The target is a 2Fe-2S ferredoxin from an unclassified Variovorax, a member of a family of small electron-carrying proteins.

Target sequence: MPIVHVTLPSGKPTELEVEAGSTFMRAAVDAATDGIIGECGGAAMCGTCHVLVHADWLSRLPGMSQNEDELLDCTAAARQPNSRLGCQLRITADLDGLQLTLPDRQR

The site spans several of the target's strands, together with neighbouring loops and a short helical stretch. The binder is a 115-residue nanobody.

Starting sequence: QVQLVESGGGLVQAGGSLRLSCAASGFTVRNYNMYWYRQAPGKEREWVAAILIFGDRTEYADSVKGRFTISRDNAKNTVYLQMNSLKPEDTAVYYCYVMLRREYWGQGTQVTVSA

Modelled complex:
């Protein structure tokens, strides 16, 4: 089962087990991870699953859709070059060890 | 080869101050989240502070907030933990930590705060 390394909004590092094929947002919501809301349930209509992807992992992620790109300009925490939406991050076996930092707020 | 080397620990009276250093090699501290942990005798290792790469945000455990300050000097590739208003309960071995492709820990530095 892939492990995602998550730095919480508090700054505390933690690990989240994600079933392969599931999104990061789904796993984080199911585990009640502090710092992920997922208000729209993964429909990519809200910015409440904003994550910051560690530079070593950026090139391994799928490309961003126009919808994700537009939503990232509206997130509560300011968008950065490595911003993604957690509902758009499907965790496959090749992403085992993925490193994410959660912004200090989602709303 | 990745290496973290802590220094600056010692014996200090309650109310005193110490500055810990974590000299890093094999990677650039500016590019990674860096953390301090501590482990008191008979207790689990606990997170103390983080300095995050995005926005240079710093975060602290509630028990040290307002007393400890994490910082980094990118030119020296070094992370610091300034510890003020030390209490006997701050007595622990302090460790520097980073997660690259795998986790790396320093050897630890002992901080002892006498009443």
């Amino acid at each position: 089962m892939p492990i995602v390394h998550v730095t919480l909004p508090s700054g505390k590092p933690t690990e989240l087990e994600v079933e392969a094929g599931s999104t990061f947002m789904r796993a984080a919501v199911d585990a009640a991870t502090d710092g992920i809301i997922g208000e729209c349930g993964g429909a990519a209509m809200c910015g409440t699953c904003h994550v910051l992807v560690h530079a070593d992992w950026l090139s391994r992620l799928p490309g961003m859709s126009q919808n994700e790109d537009e939503l990232l300009d509206c997130t509560a925490a300011a968008r950065q070059p490595n911003s993604r939406l957690g509902c758009q991050l499907r965790i496959t076996a090749d992403l085992d060890g993925l490193q994410l930092t959660l912004p200090d707020r989602q709303r | 080869q990745v290496q973290l080397v802590e220094s600056g620990g010692g014996l200090v009276q309650a109310g005193g101050s110490l500055r810990l250093s974590c000299a890093a090699s094999g990677f650039t501290v500016r590019n990674y989240n860096m953390y301090w942990y501590r482990q008191a005798p008979g207790k689990e290792r606990e997170w103390v502070a983080a300095i995050l790469i995005f926005g240079d945000r710093t975060e602290y455990a509630d028990s040290v907030k307002g007393r400890f300050t994490i910082s980094r000097d990118n030119a020296k590739n070094t992370v610091y933990l300034q510890m003020n208003s030390l209490k006997p309960e701050d007595t622990a071995v302090y460790y520097c930590y980073v997660m690259l492709r795998r986790e790396y820990w320093g050897q630890g530095t002992q901080v002892t705060v006498s009443a």

Residues are numbered sequentially along each chain, without an antibody numbering scheme. All structures and outcomes here come from computation, not experiment. Each variant is made from the running best and compared with it. At first that is the starting design, which cannot be placed reliably on the target.

Problem: Is binding to the target enhanced by the Y32F+R101S variant?

Solution: No, it is predicted to be diminished. The binder loses a hydroxyl in CDR1 and a positive charge in CDR3. Neither design has a dependable pose, so contacts cannot explain the decline, and the starting design stays.

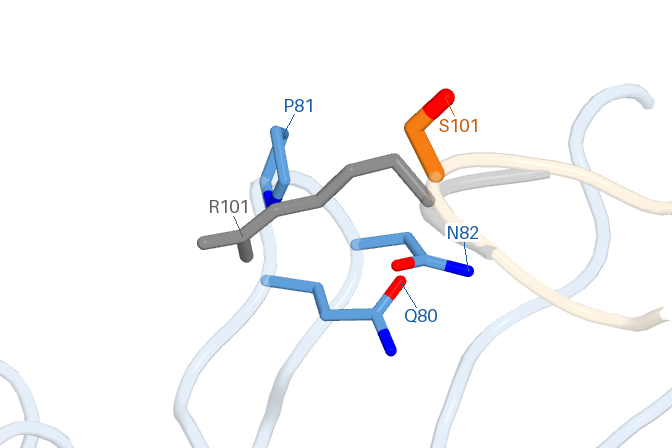
R101S near target Q80, P81 and N82, with the old binder laid onto the new pose, the old side chain in gray, the new one in orange and target residues in blue. The close-ups each come from a single predicted structure, whose polar contacts are dashed; some don't hold up in repeat predictions, and the text doesn't count them.

Problem: How would binding shift if the binder took on R57S?

Solution: It would likely weaken, according to the prediction. A long, charged CDR2 side chain becomes a small polar one, but the binder's placement is still too uncertain to say why that hurts. R57 is kept.

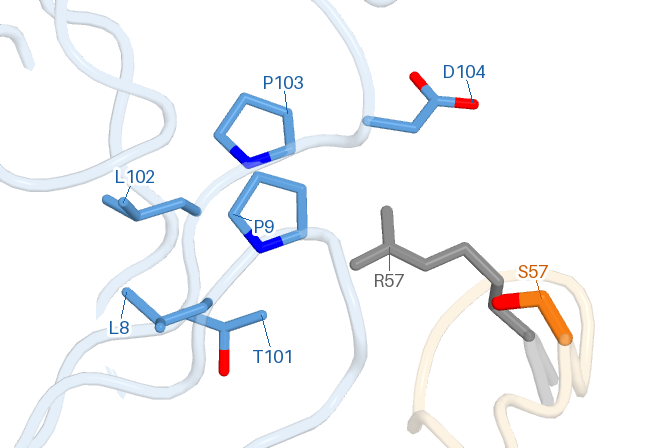
R57S with target L8, P9 and T101 through D104.

Problem: If you tried N31R in the binder, what outcome would you anticipate?

Solution: An improvement in predicted binding. The binder now takes a definite pose, in which R31 of CDR1 forms a salt bridge with target D56. Arginine offers reach and a positive charge that asparagine lacks, which may help anchor the loop at this acidic spot. This variant becomes the running best.

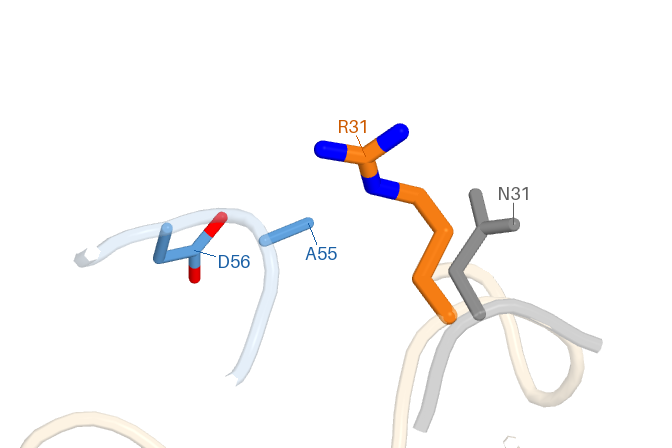
N31R beside target A55 and D56.

Problem: Is it correct to say that the M99V variant outperforms the running best?

Solution: Yes, it is predicted to outperform it, and the change is carried forward. In CDR3, M99 rests against target H5 and makes a backbone hydrogen bond to target Q99. Valine keeps both and also packs against Q99, so a compact, branched side chain may fit these strands better.

Elsewhere, binder Y97 meets target P13, binder I53 leaves target H54, and binder R57 moves its hydrogen bond from the target backbone at L102 to P9. Binder E103 also ends up near target E15, another negative charge.

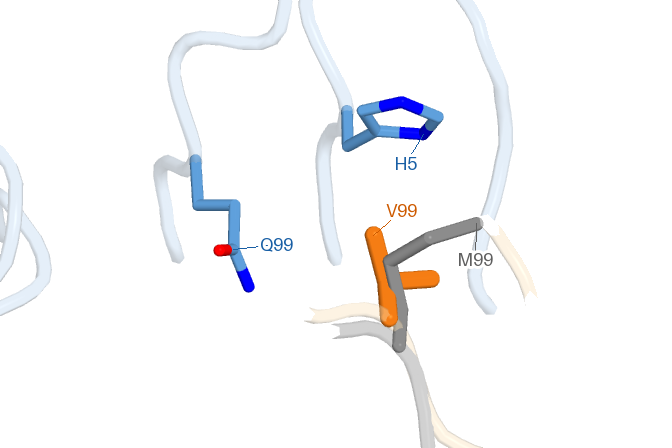
M99V with target H5 and Q99.

Problem: What would you expect Y32N to do to the strength of binding, if anything?

Solution: Weaken it greatly, by the prediction. Y32 in CDR1 both leans on target D56 and hydrogen bonds to it, while the asparagine variant has no reliable pose. The shorter side chain probably gives up that hold on D56, and nothing is added to replace it. The change is dropped.

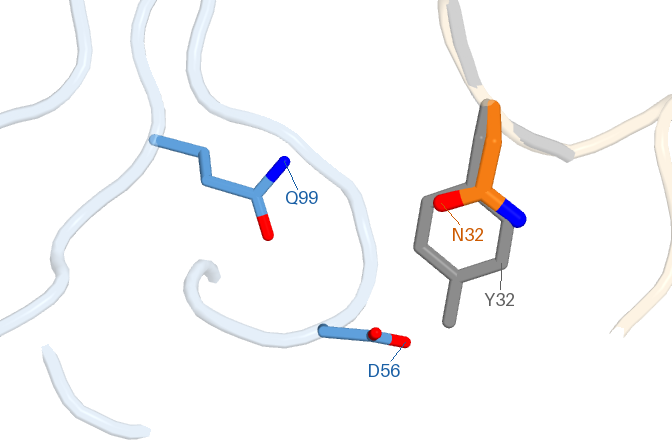
Y32N laid onto the earlier design's pose, near target D56 and Q99.

Problem: Would you rate V99A+R101A as positive, negative or null for affinity?

Solution: Strongly negative, as modelled, and the pair is discarded. Binder V99 sits against target H5 and Q99, whereas binder R101 has no consistent partner. With alanine at both, the pose becomes uncertain. Lost packing at 99 is a plausible cause, though the two effects cannot be separated.

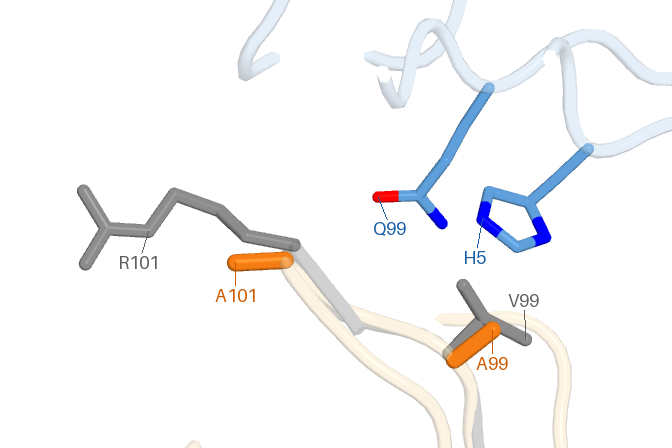
V99A+R101A laid onto the earlier design's pose, with target H5 and Q99.

Problem: Does the Y35F variant enhance binding to the target?

Solution: No, predicted binding is essentially unaltered, so Y35 stays. This CDR1 tyrosine hydrogen bonds to target T7 and lies against target P13. Phenylalanine gives up the bond but packs against both residues, while binder R57 loses its bond to the backbone of target P9. The ring appears to matter more than its hydroxyl.

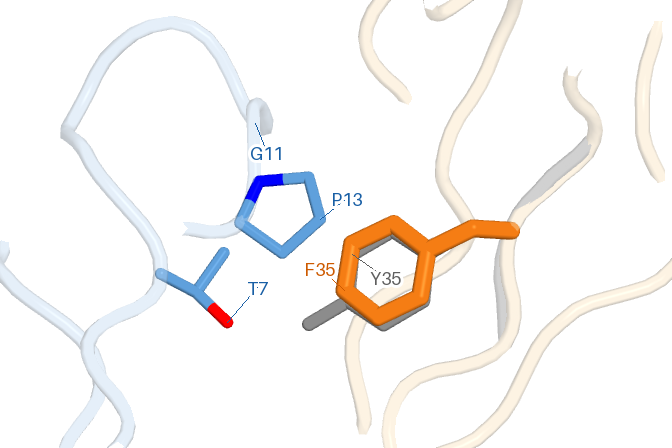
Y35F with target T7, G11 and P13.

Problem: How would binding shift with Y35W+V99T+L100Q?

Solution: It is predicted to weaken sharply. Binder Y35 contacts target T7 and P13, V99 contacts target H5 and Q99, and L100 only grazes that same Q99. The variant finds no settled pose and is not kept. A bulkier ring at 35 or a polar group at 99 could spoil the fit, but no single change can be blamed.

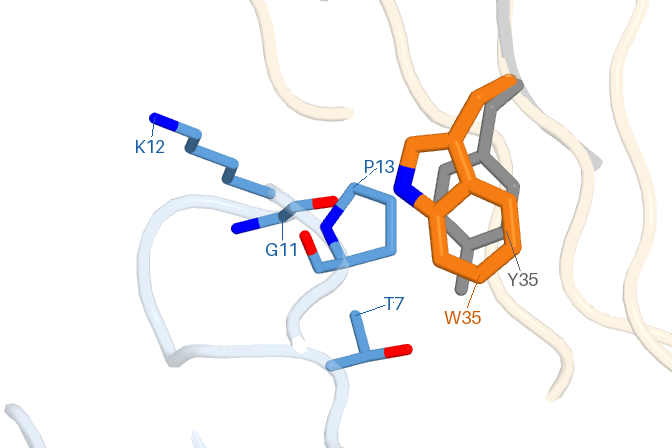
Y35W laid onto the earlier design's pose, near target T7, G11, K12 and P13.

Problem: What outcome for binding would you anticipate from N33S?

Solution: A steep predicted decline. N33 in CDR1 hydrogen bonds to target T7 and T101, linking two strands. With serine, the binder can no longer be placed with confidence. Its lone hydroxyl probably cannot span what the longer amide does, and N33 remains.

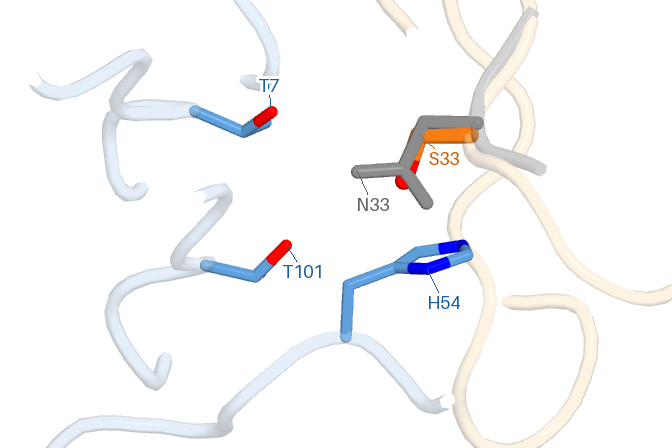
N33S with target T7, H54 and T101.

Problem: Is it fair to say that Y97K outperforms the running best?

Solution: No, it is predicted to underperform by a wide margin. Y97 in CDR3 lies against target P13, and the pose becomes unreliable with lysine. Aromatic rings pack well on proline, and a flexible, charged chain is likely a poor substitute. The tyrosine is retained.

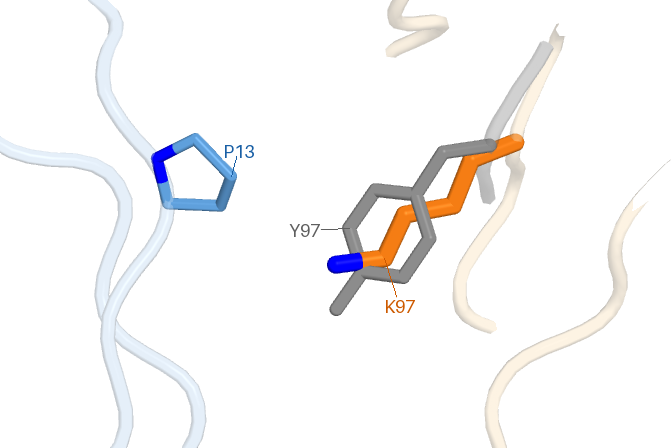
Y97K beside target P13.

Problem: What, if anything, would you expect F54Y+E59S+E103R to do to binding?

Solution: Strengthen it, as modelled, and all three changes are carried forward. In CDR2, F54 packs against target L52, H54, N82 and T101, whereas tyrosine concentrates on N82 and adds a hydrogen bond there. Binder E59 rests on target S10 and G11, and serine instead hydrogen bonds to the S10 backbone.

In CDR3, E103R replaces a like-charge encounter with target E15 by packing and a salt bridge. That is an appealing explanation, though this variant does not isolate it. Binder R101 also gains contact with target W57, and the backbone bond to target Q99 passes from binder V99 to L100.

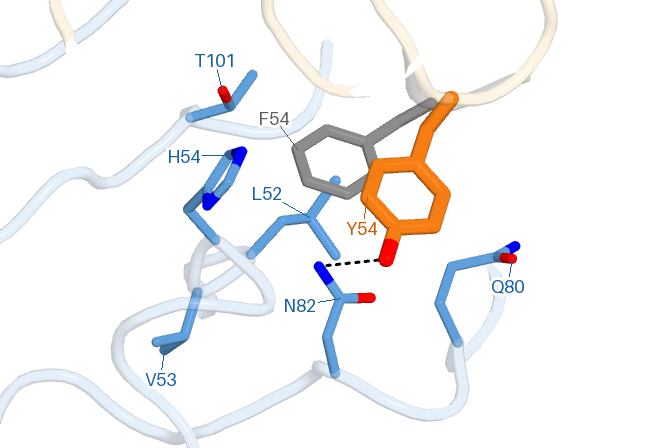
F54Y among target L52, H54, Q80, N82 and T101.

Problem: Is R31Y positive, negative or null for affinity?

Solution: Negative, by the prediction, so R31 stays. Tyrosine preserves the backbone hydrogen bond to target H54 but cannot form the salt bridge with target D56. Binder Y54 gains packing on target Q80 and binder R57 pairs with target D104, apparently without making up the loss.

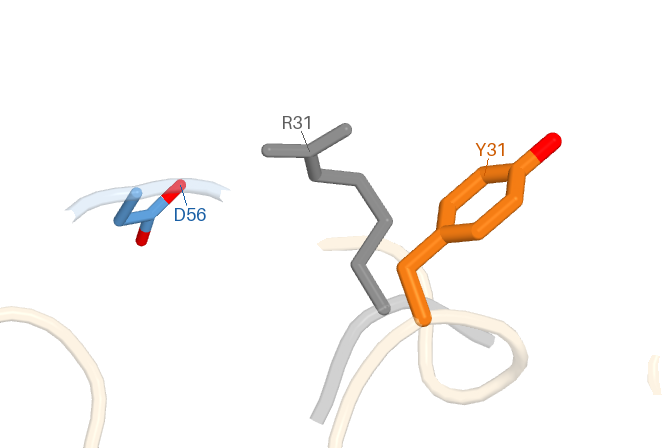
R31Y beside target D56.

Problem: Is binding enhanced by the Y35R variant?

Solution: No, it is predicted to be greatly diminished. Binder Y35 bonds to target T7 and packs against target P13, while arginine leaves the binder without a clear pose. Since phenylalanine is tolerated here, losing the aromatic ring or bringing in a charge is the likely trouble. The running best is unchanged.

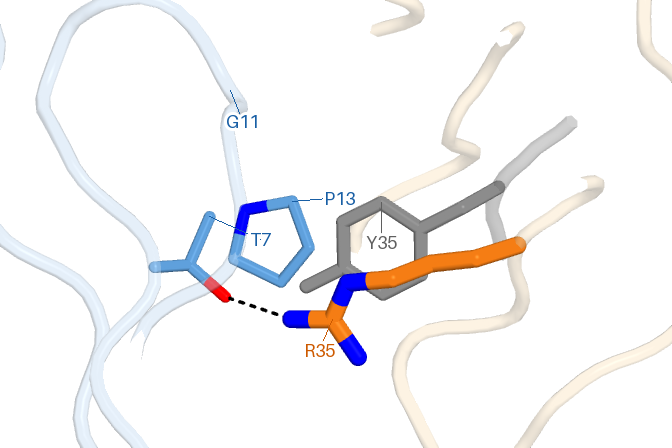
Y35R with target T7, G11 and P13.

Problem: How would binding shift if the binder took on Y32L+N33S?

Solution: It would be expected to weaken a great deal. Binder Y32 touches target H54 and hydrogen bonds to target D56, and binder N33 bonds to target T7 and T101. The variant lacks a trustworthy pose and is set aside. N33S alone is very damaging in an earlier design, so leucine's share is unclear.

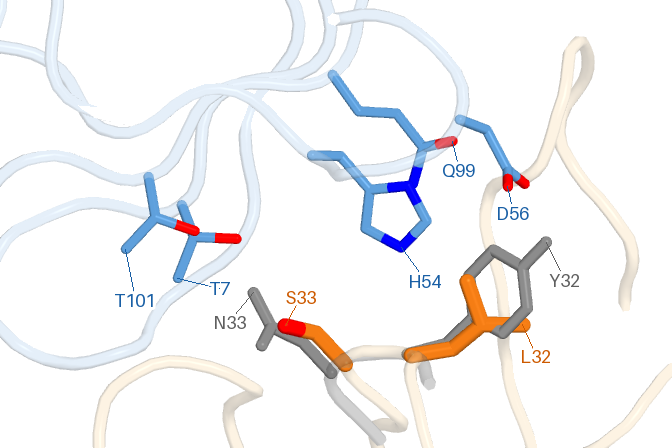
Y32L+N33S with target T7, H54, D56, Q99 and T101.

Problem: If you tried Y32N+L100R, what outcome would you anticipate?

Solution: A predicted improvement, which makes this the running best. Binder position 32 trades packing on target H54 and a bond to target D56 for a hydrogen bond to H54. Binder position 100 trades its backbone bond to target Q99 for a salt bridge with D56. Binder V99 and R101 gain backbone bonds to Q99, and R101 another to target H5.

Y32N alone does badly in an earlier design, so R100 may compensate by taking over at D56. Other positions also differ between the two designs, which leaves this an inference.

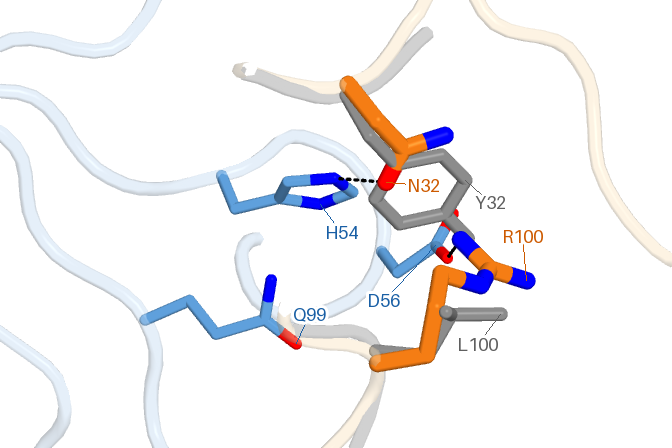
Y32N+L100R with target H54, D56 and Q99.

Problem: Is it correct to say that I53T+Y54W outperforms the running best?

Solution: Yes, it comes out ahead in the prediction, and both CDR2 changes are kept. Binder Y54 by now lies against target L52, Q80 and P103. Tryptophan keeps these and extends to target A77 and D104, although the binder's own L52 loses touch with target T7. Neither residue at 53 makes a lasting contact. The broader ring is therefore the likelier contributor, but threonine could act indirectly.

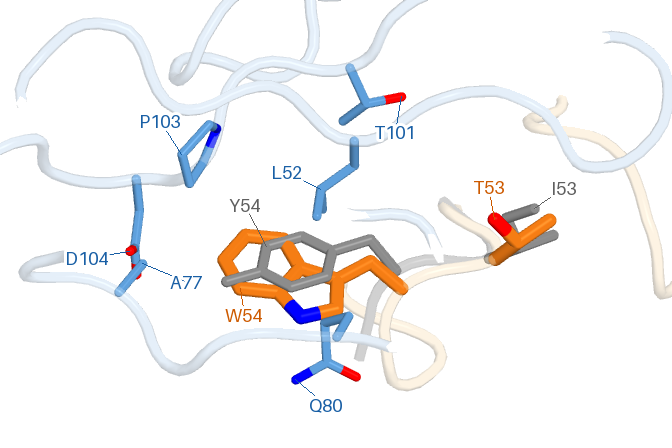
I53T+Y54W with target L52, A77, Q80, P103 and D104.

Problem: What would you expect R101N to do to the strength of binding?

Solution: Weaken it severely, as computed. Binder R101 makes backbone hydrogen bonds to target H5 and Q99, lies against target W57 and bonds to the backbone of target D96. Asparagine holds none of these steadily. Arginine's long reach seems to outweigh the cost of sitting near the positive target R60, and it stays.

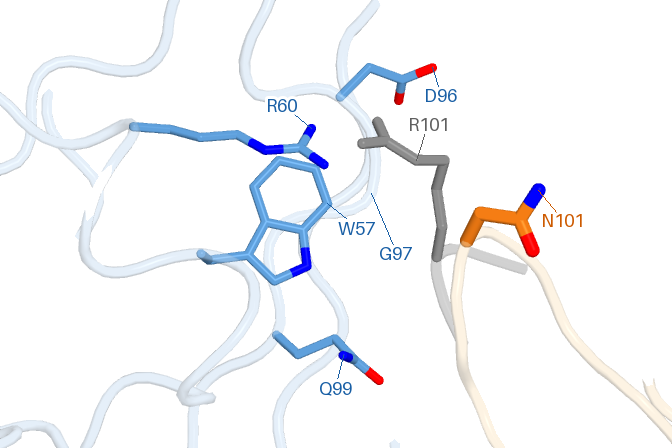
R101N with target W57, R60, D96, G97 and Q99.

Problem: How would you rate R103F for affinity: positive, negative or null?

Solution: Negative, according to the prediction, and the change is not adopted. Binder R103 packs against target E15 and forms a salt bridge with it, whereas phenylalanine hardly reaches it. Binder R101 also loses its bond to the backbone of target D96. This suggests that a positive charge at 103 does more than simply avoid repulsion.

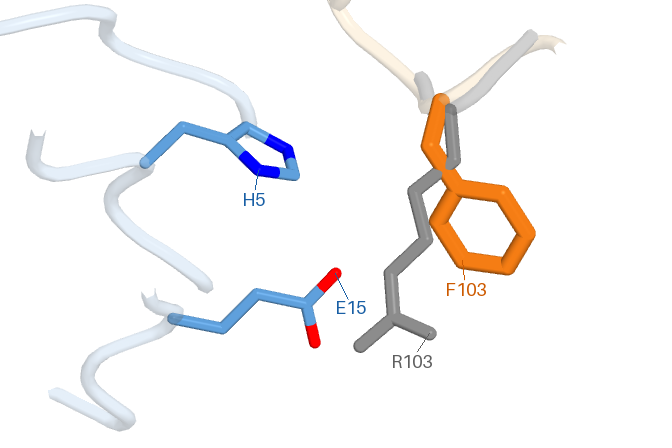
R103F near target H5 and E15.

The best design overall carries N31R+Y32N+I53T+F54W+E59S+M99V+L100R+E103R. It has a confidently modelled interface and is predicted to bind far better than the start.

Final sequence: QVQLVESGGGLVQAGGSLRLSCAASGFTVRRNNMYWYRQAPGKEREWVAAILTWGDRTSYADSVKGRFTISRDNAKNTVYLQMNSLKPEDTAVYYCYVVRRRRYWGQGTQVTVSA

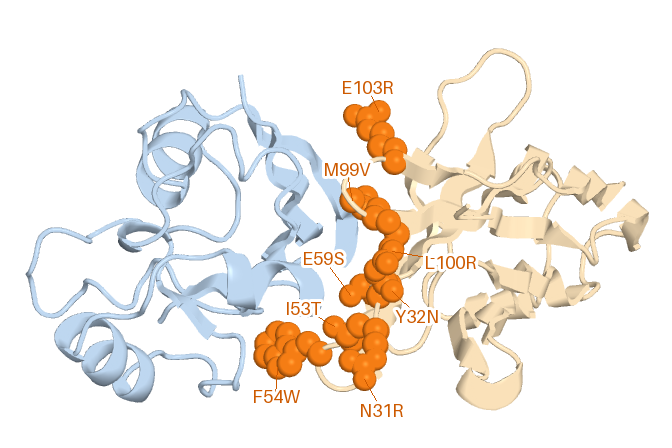
The whole final complex, with the target in pale blue, the binder in pale orange and the side chains that differ from the start as orange spheres.

Against this target, the predictions favor arginines facing the acidic residues: binder R100 at target D56, R103 at target E15 and R57 at target D104. Binder R31 is also favored, although its final contact is a backbone bond to target H54. Asparagine at binder 32 bonds to that histidine too, but is supported only alongside R100.

Along the strands, they favor binder N33 bridging target T7 and T101, tyrosine or phenylalanine at 35, and tyrosine at 97. These rings gather around target P13 with the binder's framework residues Y37 and W47. CDR3 does best with a compact valine at 99 against target H5 and Q99, and a long arginine at 101 reaching target W57 and D96. In CDR2, the best design has a broad tryptophan at 54 and a small serine at 59, each introduced together with other changes.

The predictions argue against shortening binder N33 or R101, putting a positive charge in place of the rings at 35 or 97, swapping the arginines at 31 or 103 for aromatics, and giving up a contact with target D56 without supplying another.